Interviewer: What is the target, and where does the binder sit?

Designer: It is a ubiquitin-conjugating enzyme E2 from Encephalitozoon cuniculi. The site covers its first helix and neighbouring strands and loops, where a 63-residue minibinder rests its two helices. The structures and binding outcomes are all computed estimates, not measurements.

Interviewer: The target sequence is: MSNLERLLAEQENLVKSRKYKFYAIPLPERPKKNITRWECGIPGPQDDVYEGSYYTLYVDFPDDYPFSPPQVMFKYPVYHPNVYPTNQVCLDIIGDRWKPSLNIMNVLCGIQQLLGSPNTRSPANTDASGCLRRDPAGYLESVRENIKRYHSKPEWRGL

The starting binder is: MKTPEEKLKELEDKMFEAIIELYHEVQQKNPDDPEAQLAFIKAARELVSAYKELEKIVKELEQ

Backbone model:
């Protein structure tokens, strides 16, 4: 029960903050009793390559949330230096830099910013990171193709 | 015969499951209606708050 009160408060904040065009829907079926899963959606950042993009994520809240970070993965493949081939997101605020004062709004905004500002020092996807470094134009074309294939519109209609 | 703590834990589990399932339905059926979503969230938060007061009372009974 300890995380439900916090999650309801964070849902309220998301519903009130409609300008971000985020969505979050709790999923009633869980693989484990102690994991609460939300389906979330975010628009891509305000860069030209991300225009019109919208990304679907799964966010898993541990039973001790907010003392442990949520786990985040994209629902579909994402071509990005900081997204593992398994679709898991590598971001410091959901890892080593997590603090219990952070919330889901911070995480979603951080992922949106990460998409447009990849961190190449510690890549989760070395092929994408290498491409960005050696062939930036080719990197952007691969991002556009990935968006066209998988991230063209939200799956949930409440936008 | 169940103890007060065991009864309270059963209520907690049922309340968690019901809130998540009902909120999922509210979101699905009212995707463009933030007032309905907020009304549910506020009611659910009040229910959780009342449960926490019951939990506090049960802990005091153990002394």
């Amino acid at each position: 029960m300890s995380n439900l009160e916090r999650l309801l408060a964070e849902q309220e904040n998301l519903v009130k903050s409609r300008k971000y065009k985020f969505y979050a829907i709790p999923l009633p079926e869980r693989p484990k009793k102690n994991i609460t899963r939300w389906e979330c959606g975010i628009p891509g950042p305000q860069d030209d390559v991300y225009e019109g993009s919208y990304y679907t994520l799964y966010v898993d809240f541990p039973d001790d949330y907010p003392f442990s970070p949520p786990q985040v993965m994209f629902k579909y493949p994402v071509y990005h230096p900081n997204v593992y081939p398994t679709n898991q997101v590598c971001l410091d605020i959901i890892g080593d830099r997590w603090k219990p004062s952070l919330n889901i709004m911070n995480v979603l905004c951080g992922i949106q910013q990460l998409l447009g500002s990849p961190n190449t020092r510690s890549p989760a996807n070395t092929d994408a990171s290498g491409c960005l470094r050696r062939d930036p134009a080719g990197y952007l074309e691969s991002v556009r193709e990935n968006i066209k294939r998988y991230h063209s519109k939200p799956e949930w209609r409440g936008l | 015969m169940k103890t007060p703590e065991e009864k309270l834990k059963e209520l907690e589990d049922k309340m968690f499951e019901a809130i998540i399932e009902l909120y999922h339905e509210v979101q699905q059926k009212n995707p463009d209606d933030p007032e309905a979503q907020l009304a549910f969230i506020k009611a659910a938060r009040e229910l959780v708050s009342a449960y926490k007061e019951l939990e506090k009372i049960v802990k005091e009974l153990e002394q």

How does the binder fare with valine in place of Met15 in its first helix and tyrosine in place of Lys52 in its second?

Designer: That variant scores below the start. Valine loses methionine's packing against target Met1, and tyrosine trades a salt bridge with target Glu5 for a hydrogen bond to the Met1 backbone. Either loss could matter.

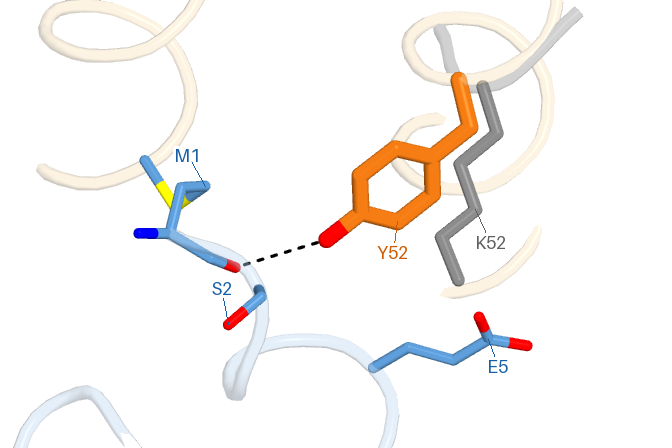
Tyrosine (orange) in place of Lys52 (gray), with target Met1, Ser2 and Glu5 (blue). Throughout, dashed lines are the polar contacts of just the one model drawn; a bond that most other predictions lack is treated as absent in the text.

Interviewer: What about arginine in place of Lys42 and lysine in place of Ser49, both in the second helix?

Designer: This scores above the start and becomes the current lead. Lys42 had no stable contact, whereas arginine forms a salt bridge with target Glu12, despite the positive target Lys16 nearby. Position 49 stays unengaged and binder Lys52 loses its salt bridge, so arginine seems the likelier contributor.

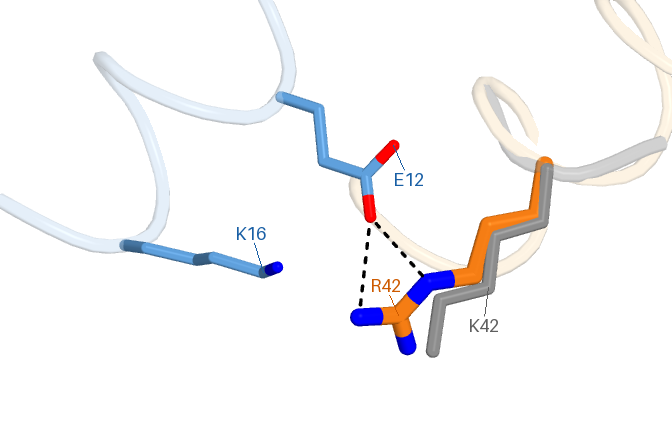
Arginine in place of Lys42, with target Glu12 and Lys16.

Interviewer: And aspartate in place of Glu17 with phenylalanine in place of Ile20, in the first helix?

Designer: The pair scores below the current lead. Position 20 leaves target Pro26 for Leu8 and Ile35, while position 17 only grazes the target before and after. Binder Tyr23, Gln27 and Ile41 lose contacts, suggesting a disturbed fit.

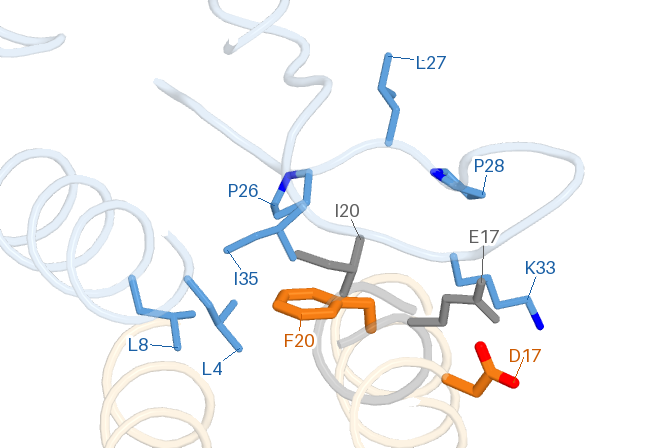
Phenylalanine in place of Ile20 and aspartate in place of Glu17, with target Leu8, Pro26, Lys33 and Ile35.

Interviewer: Leucine in place of Gln27, late in the first helix, and alanine in place of Val48 in the second?

Designer: That scores far below the current lead. Leucine still touches target Ile25, but lacks the amide that hydrogen-bonded to the target's Ala24 backbone. The smaller alanine meets target Glu5 instead of Leu4, plausibly giving up useful hydrophobic packing.

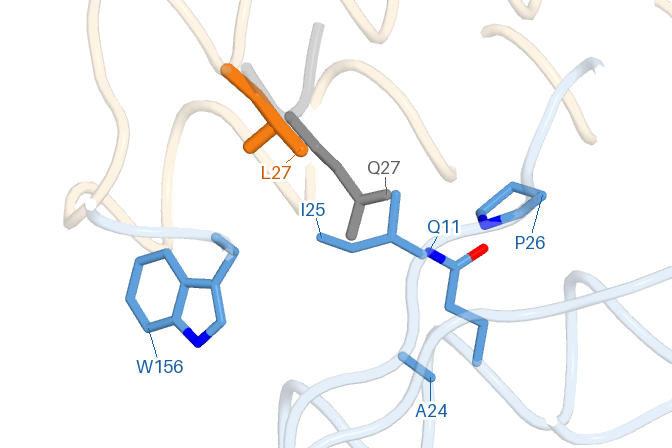
Leucine in place of Gln27, with target Ala24 and Ile25.

Interviewer: What happens with glutamate in place of Asp32 in the connecting loop and valine in place of Ile41 in the second helix?

Designer: The variant scores far below the current lead. Glutamate reaches target Trp156, where aspartate only brushed Arg157 and Gly158. Valine keeps isoleucine's target partners, Leu8, Gln11 and Glu12, but the binder shifts, and its Ile20 leaves target Pro26. Either replacement could cause that movement.

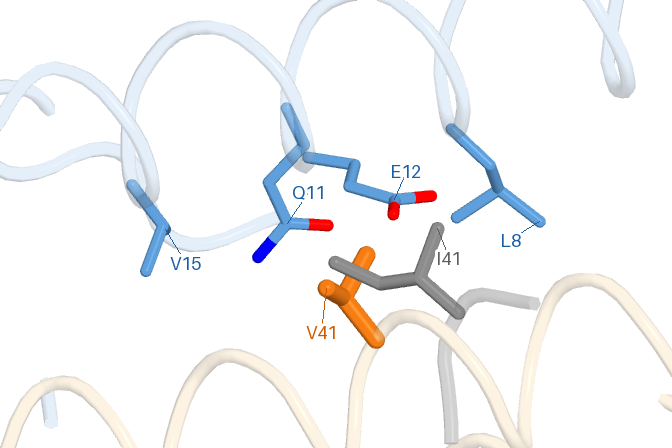
Valine in place of Ile41, with target Leu8, Gln11 and Glu12.

Interviewer: How about lysine in place of Phe16 and leucine in place of Tyr23, both in the first helix?

Designer: Together they score above the current lead, and both are carried forward. Phenylalanine lay against target Leu4 and Thr36. Lysine keeps the Leu4 contact, hydrogen-bonds to Thr36 and forms a salt bridge with target Asp63, though it nears the positive target Arg30. Its long carbon chain and charged tip seem to suit this mixed surface. Leucine retains packing against target Gln11 and Pro26 without tyrosine's hydrogen bond. Neither replacement can take sole credit.

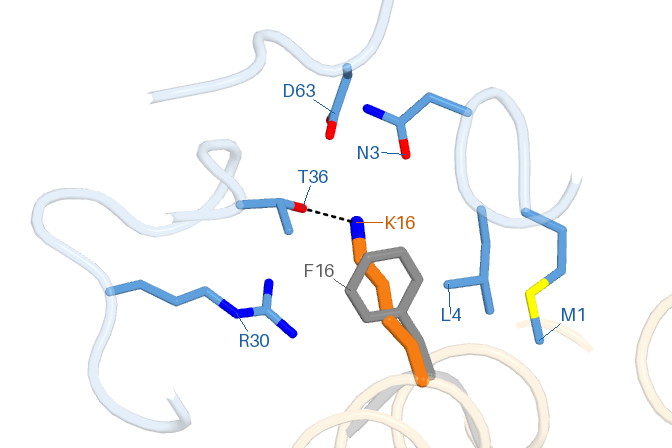
Lysine in place of Phe16, with target Leu4, Arg30, Thr36 and Asp63.

Interviewer: And leucine in place of Arg42 with aspartate in place of Ala44, in the second helix?

Designer: This scores far below the current lead. No reliable placement is predicted, so contacts cannot explain it. Leucine cannot reproduce arginine's salt bridge with target Glu12, and aspartate brings a charge where alanine met the hydrophobic target Leu8. Both are plausible costs.

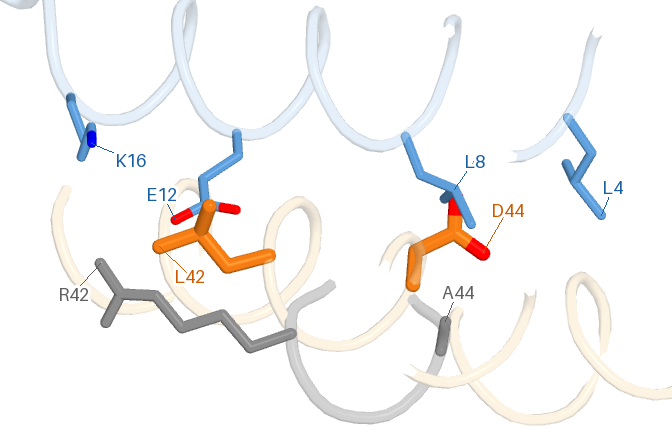
Leucine in place of Arg42 and aspartate in place of Ala44, overlaid on the earlier design's pose, with target Leu8 and Glu12.

Interviewer: What about leucine in place of the binder's Glu12, in the first helix, and asparagine in place of Val48?

Designer: Those score far below the current lead. Glutamate hydrogen-bonded to the backbone of target Met1, while leucine finds no lasting partner. Asparagine keeps target Leu4 but loses Glu5, and its polar amide probably suits that leucine less well than valine does.

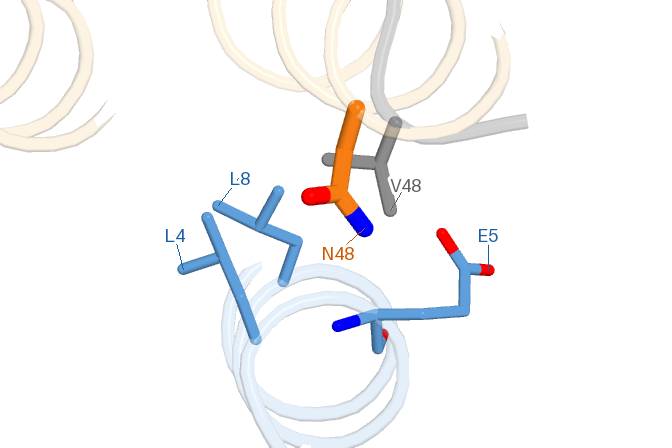
Asparagine in place of Val48, with target Leu4, Glu5 and Leu8.

Interviewer: Leucine in place of His24 in the first helix, and valine in place of Leu38 in the second?

Designer: The result scores far below the current lead. Both positions keep their packing partners, but histidine's hydrogen bond to the backbone of target Pro26 disappears, as do hydrogen bonds from binder Lys16 and Gln27. Packing alone may not compensate.

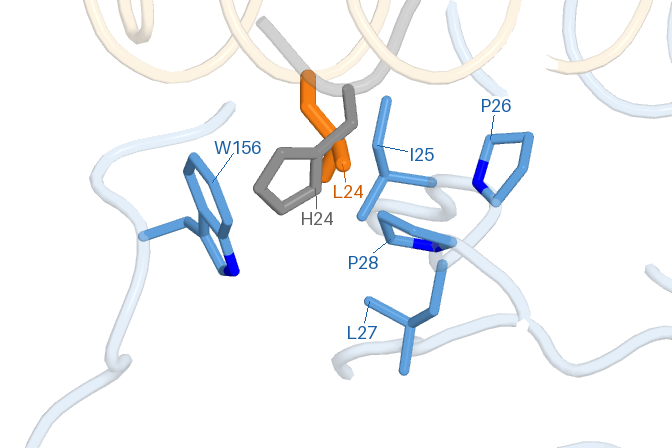
Leucine in place of His24, with target Ile25, Pro26 and Pro28.

Interviewer: How does phenylalanine do in place of both Pro31 in the loop and Arg45 in the second helix?

Designer: It scores below the current lead. The loop's packing extends from target Trp156 to Arg157 and Gly158. Position 45 stays against target Leu8 and Ala9 but loses its salt bridge with target Glu12. With hydrogen bonds also lost elsewhere, the extra packing apparently falls short.

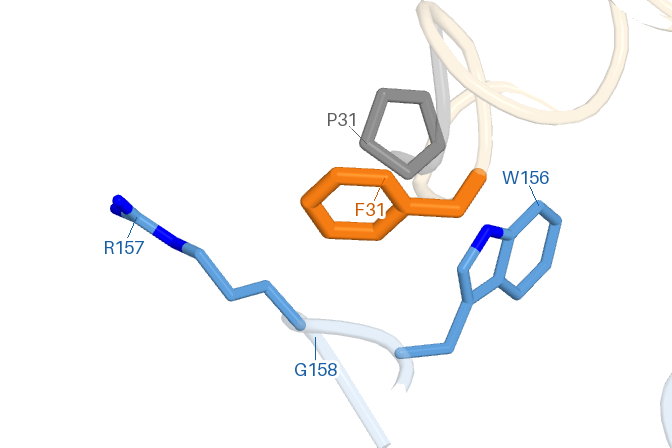
Phenylalanine in place of Pro31, with target Trp156, Arg157 and Gly158.

Interviewer: And isoleucine in place of binder Glu12, with methionine in place of Gln28 near the first helix's end?

Designer: That variant scores far below the current lead. Methionine settles against target Ile25, which glutamine only skimmed. However, isoleucine loses the hydrogen bond to target Met1, as leucine did, suggesting that position 12 prefers a polar group.

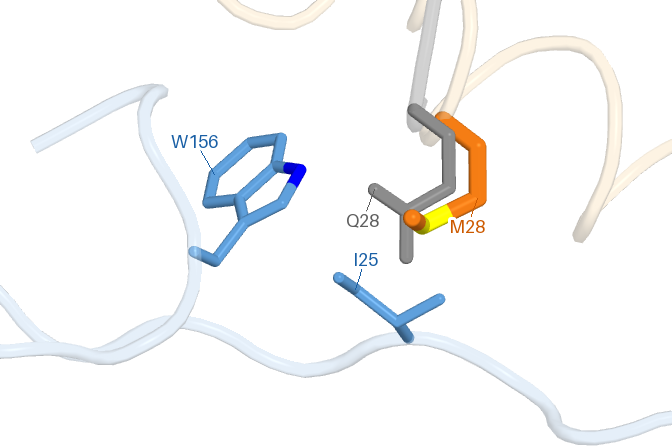
Methionine in place of Gln28, with target Ile25 and Trp156.

Interviewer: What about phenylalanine in place of Ile20 together with glutamate in place of Asp32?

Designer: This combination scores above the current lead and takes over. Isoleucine touched target Pro26, while the larger ring spans Leu4, Leu7, Pro26 and Thr36. Position 32 remains at the fringe, so better filling of that largely hydrophobic patch is the likely reason. Each replacement appeared earlier in a losing variant, which shows how little a pair reveals about either member.

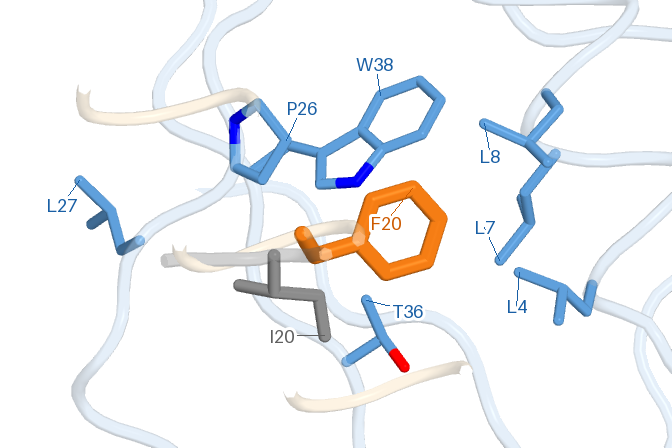
Phenylalanine in place of Ile20, with target Leu4, Leu7, Pro26 and Thr36.

Interviewer: Phenylalanine in place of His24 and tyrosine in place of Arg45?

Designer: They score below the current lead. Phenylalanine covers target Ile25, Pro26 and Pro28, but cannot make histidine's hydrogen bond. Tyrosine touches target Glu5, abandoning arginine's contacts with target Leu8, Ala9 and Glu12. Both changes may contribute.

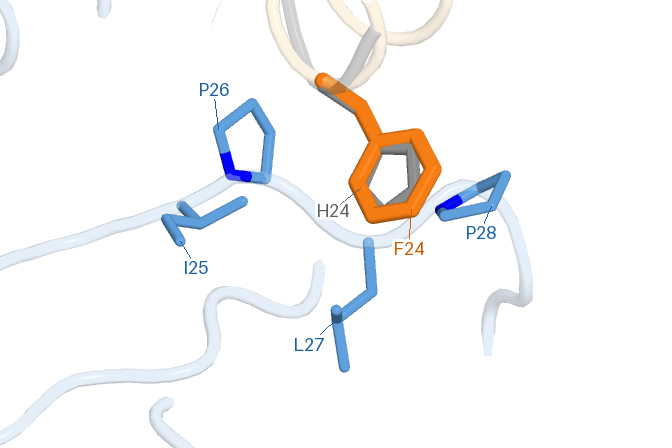
Phenylalanine in place of His24, with target Ile25, Pro26 and Pro28.

Interviewer: What if tyrosine in place of Arg45 comes with histidine in place of Pro34, at the second helix's start?

Designer: That also scores below the current lead. Histidine rests against target Val15 and Arg18, where proline hardly reached. Tyrosine keeps target Leu8 and Ala9 and hydrogen-bonds to the latter's backbone. Losing the salt bridge, along with contacts from binder Gln27 and Gln37 to target Trp156, may outweigh those gains.

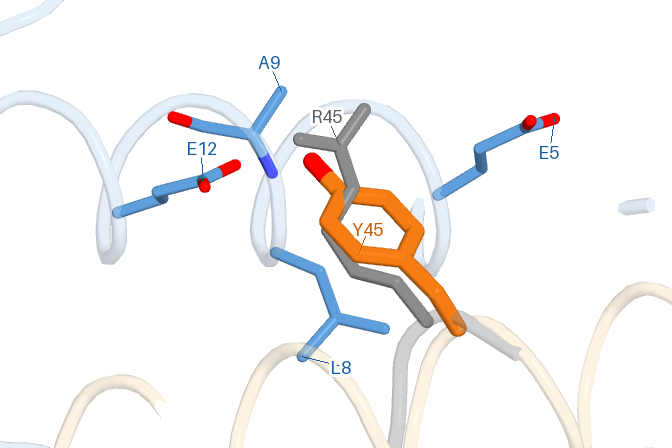
Tyrosine in place of Arg45, with target Leu8, Ala9 and Glu12.

Interviewer: And tyrosine in place of binder Lys16 with serine in place of Gln28?

Designer: It scores about level with the current lead, which stays. Tyrosine preserves lysine's hydrogen bonds to target Asn3 and Thr36, and adds packing against Arg30, perhaps offsetting the lost salt bridge with Asp63. Binder position 28 remains marginal.

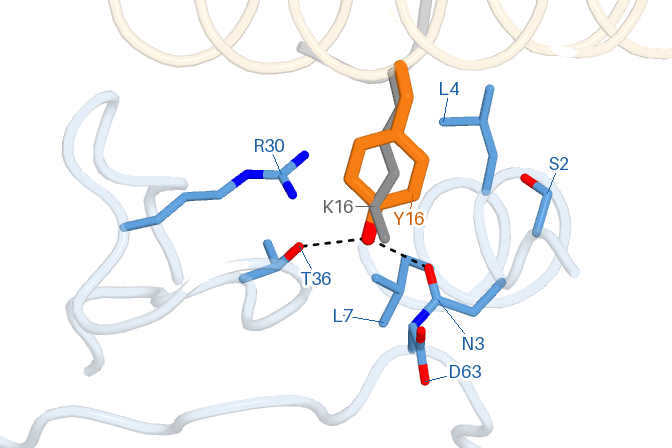
Tyrosine in place of binder Lys16, with target Asn3, Arg30, Thr36 and Asp63.

Interviewer: How about methionine in place of Pro31 and histidine in place of Arg45?

Designer: This pair scores far below the current lead. Methionine keeps target Trp156 but exchanges Arg157 for Ile25, and histidine offers target Glu12 a hydrogen bond instead of a salt bridge. Binder Gln27 and Gln37 lose target Trp156, possibly because the loop lacks proline's rigidity.

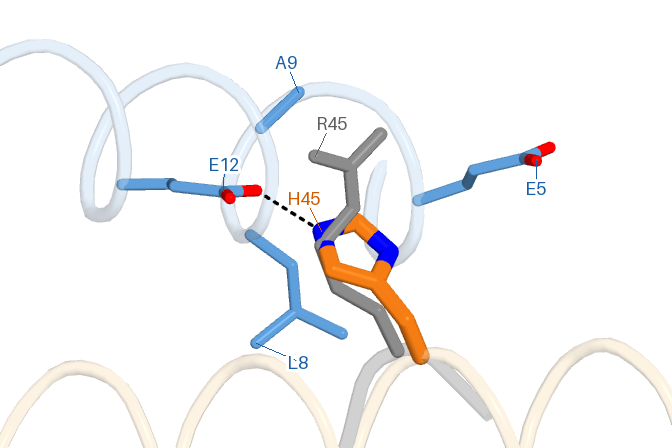
Histidine in place of Arg45, with target Leu8, Ala9 and Glu12.

Interviewer: Threonine in place of Ile19, in the first helix, and isoleucine in place of Arg45?

Designer: The variant scores roughly even with the current lead and is not kept. Threonine retains target Leu8 and adds Leu4. Isoleucine keeps only target Leu8, so the salt bridge at 45 appears dispensable here. A new one between binder Lys9 and target Asp63 may compensate.

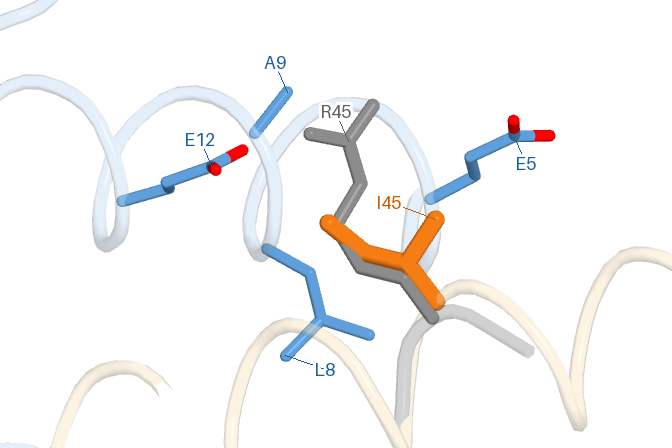
Isoleucine in place of Arg45, with target Leu8, Ala9 and Glu12.

Interviewer: Which design is best overall?

Designer: The one carrying Lys16, Phe20, Leu23, Glu32, Arg42 and Lys49. It scores far above the start, and its interface is predicted with confidence.

Its sequence is: MKTPEEKLKELEDKMKEAIFELLHEVQQKNPEDPEAQLAFIRAARELVKAYKELEKIVKELEQ

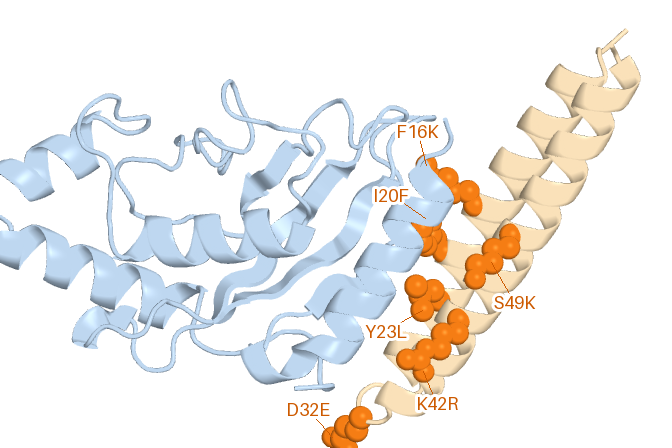
The final complex, with the target pale blue, the binder pale orange and side chains differing from the start as orange spheres.

Interviewer: So what does this target want from a binder?

Designer: Since replacements came in pairs, single-position preferences are inferences. On the binder's first helix, the predictions favor phenylalanine at 20 between target Leu4, Leu7 and Pro26, with leucine packing alongside at 23. Around them, they favor hydrogen-bonding side chains: glutamate at 12, lysine or tyrosine at 16, histidine at 24 and glutamine at 27.

In the loop, they favor Pro31 against target Trp156. On the second helix, they favor nonpolar Leu38, Ile41, Ala44 and Val48 along the target's helix, and arginines at 42 and 45 facing target Glu12, although isoleucine at 45 is tolerated alongside threonine at 19.

They disfavor purely hydrophobic replacements at binder positions 12, 24 and 27, rings at 45, a smaller or polar residue at 48, and a negative charge at 44 combined with the loss of Arg42.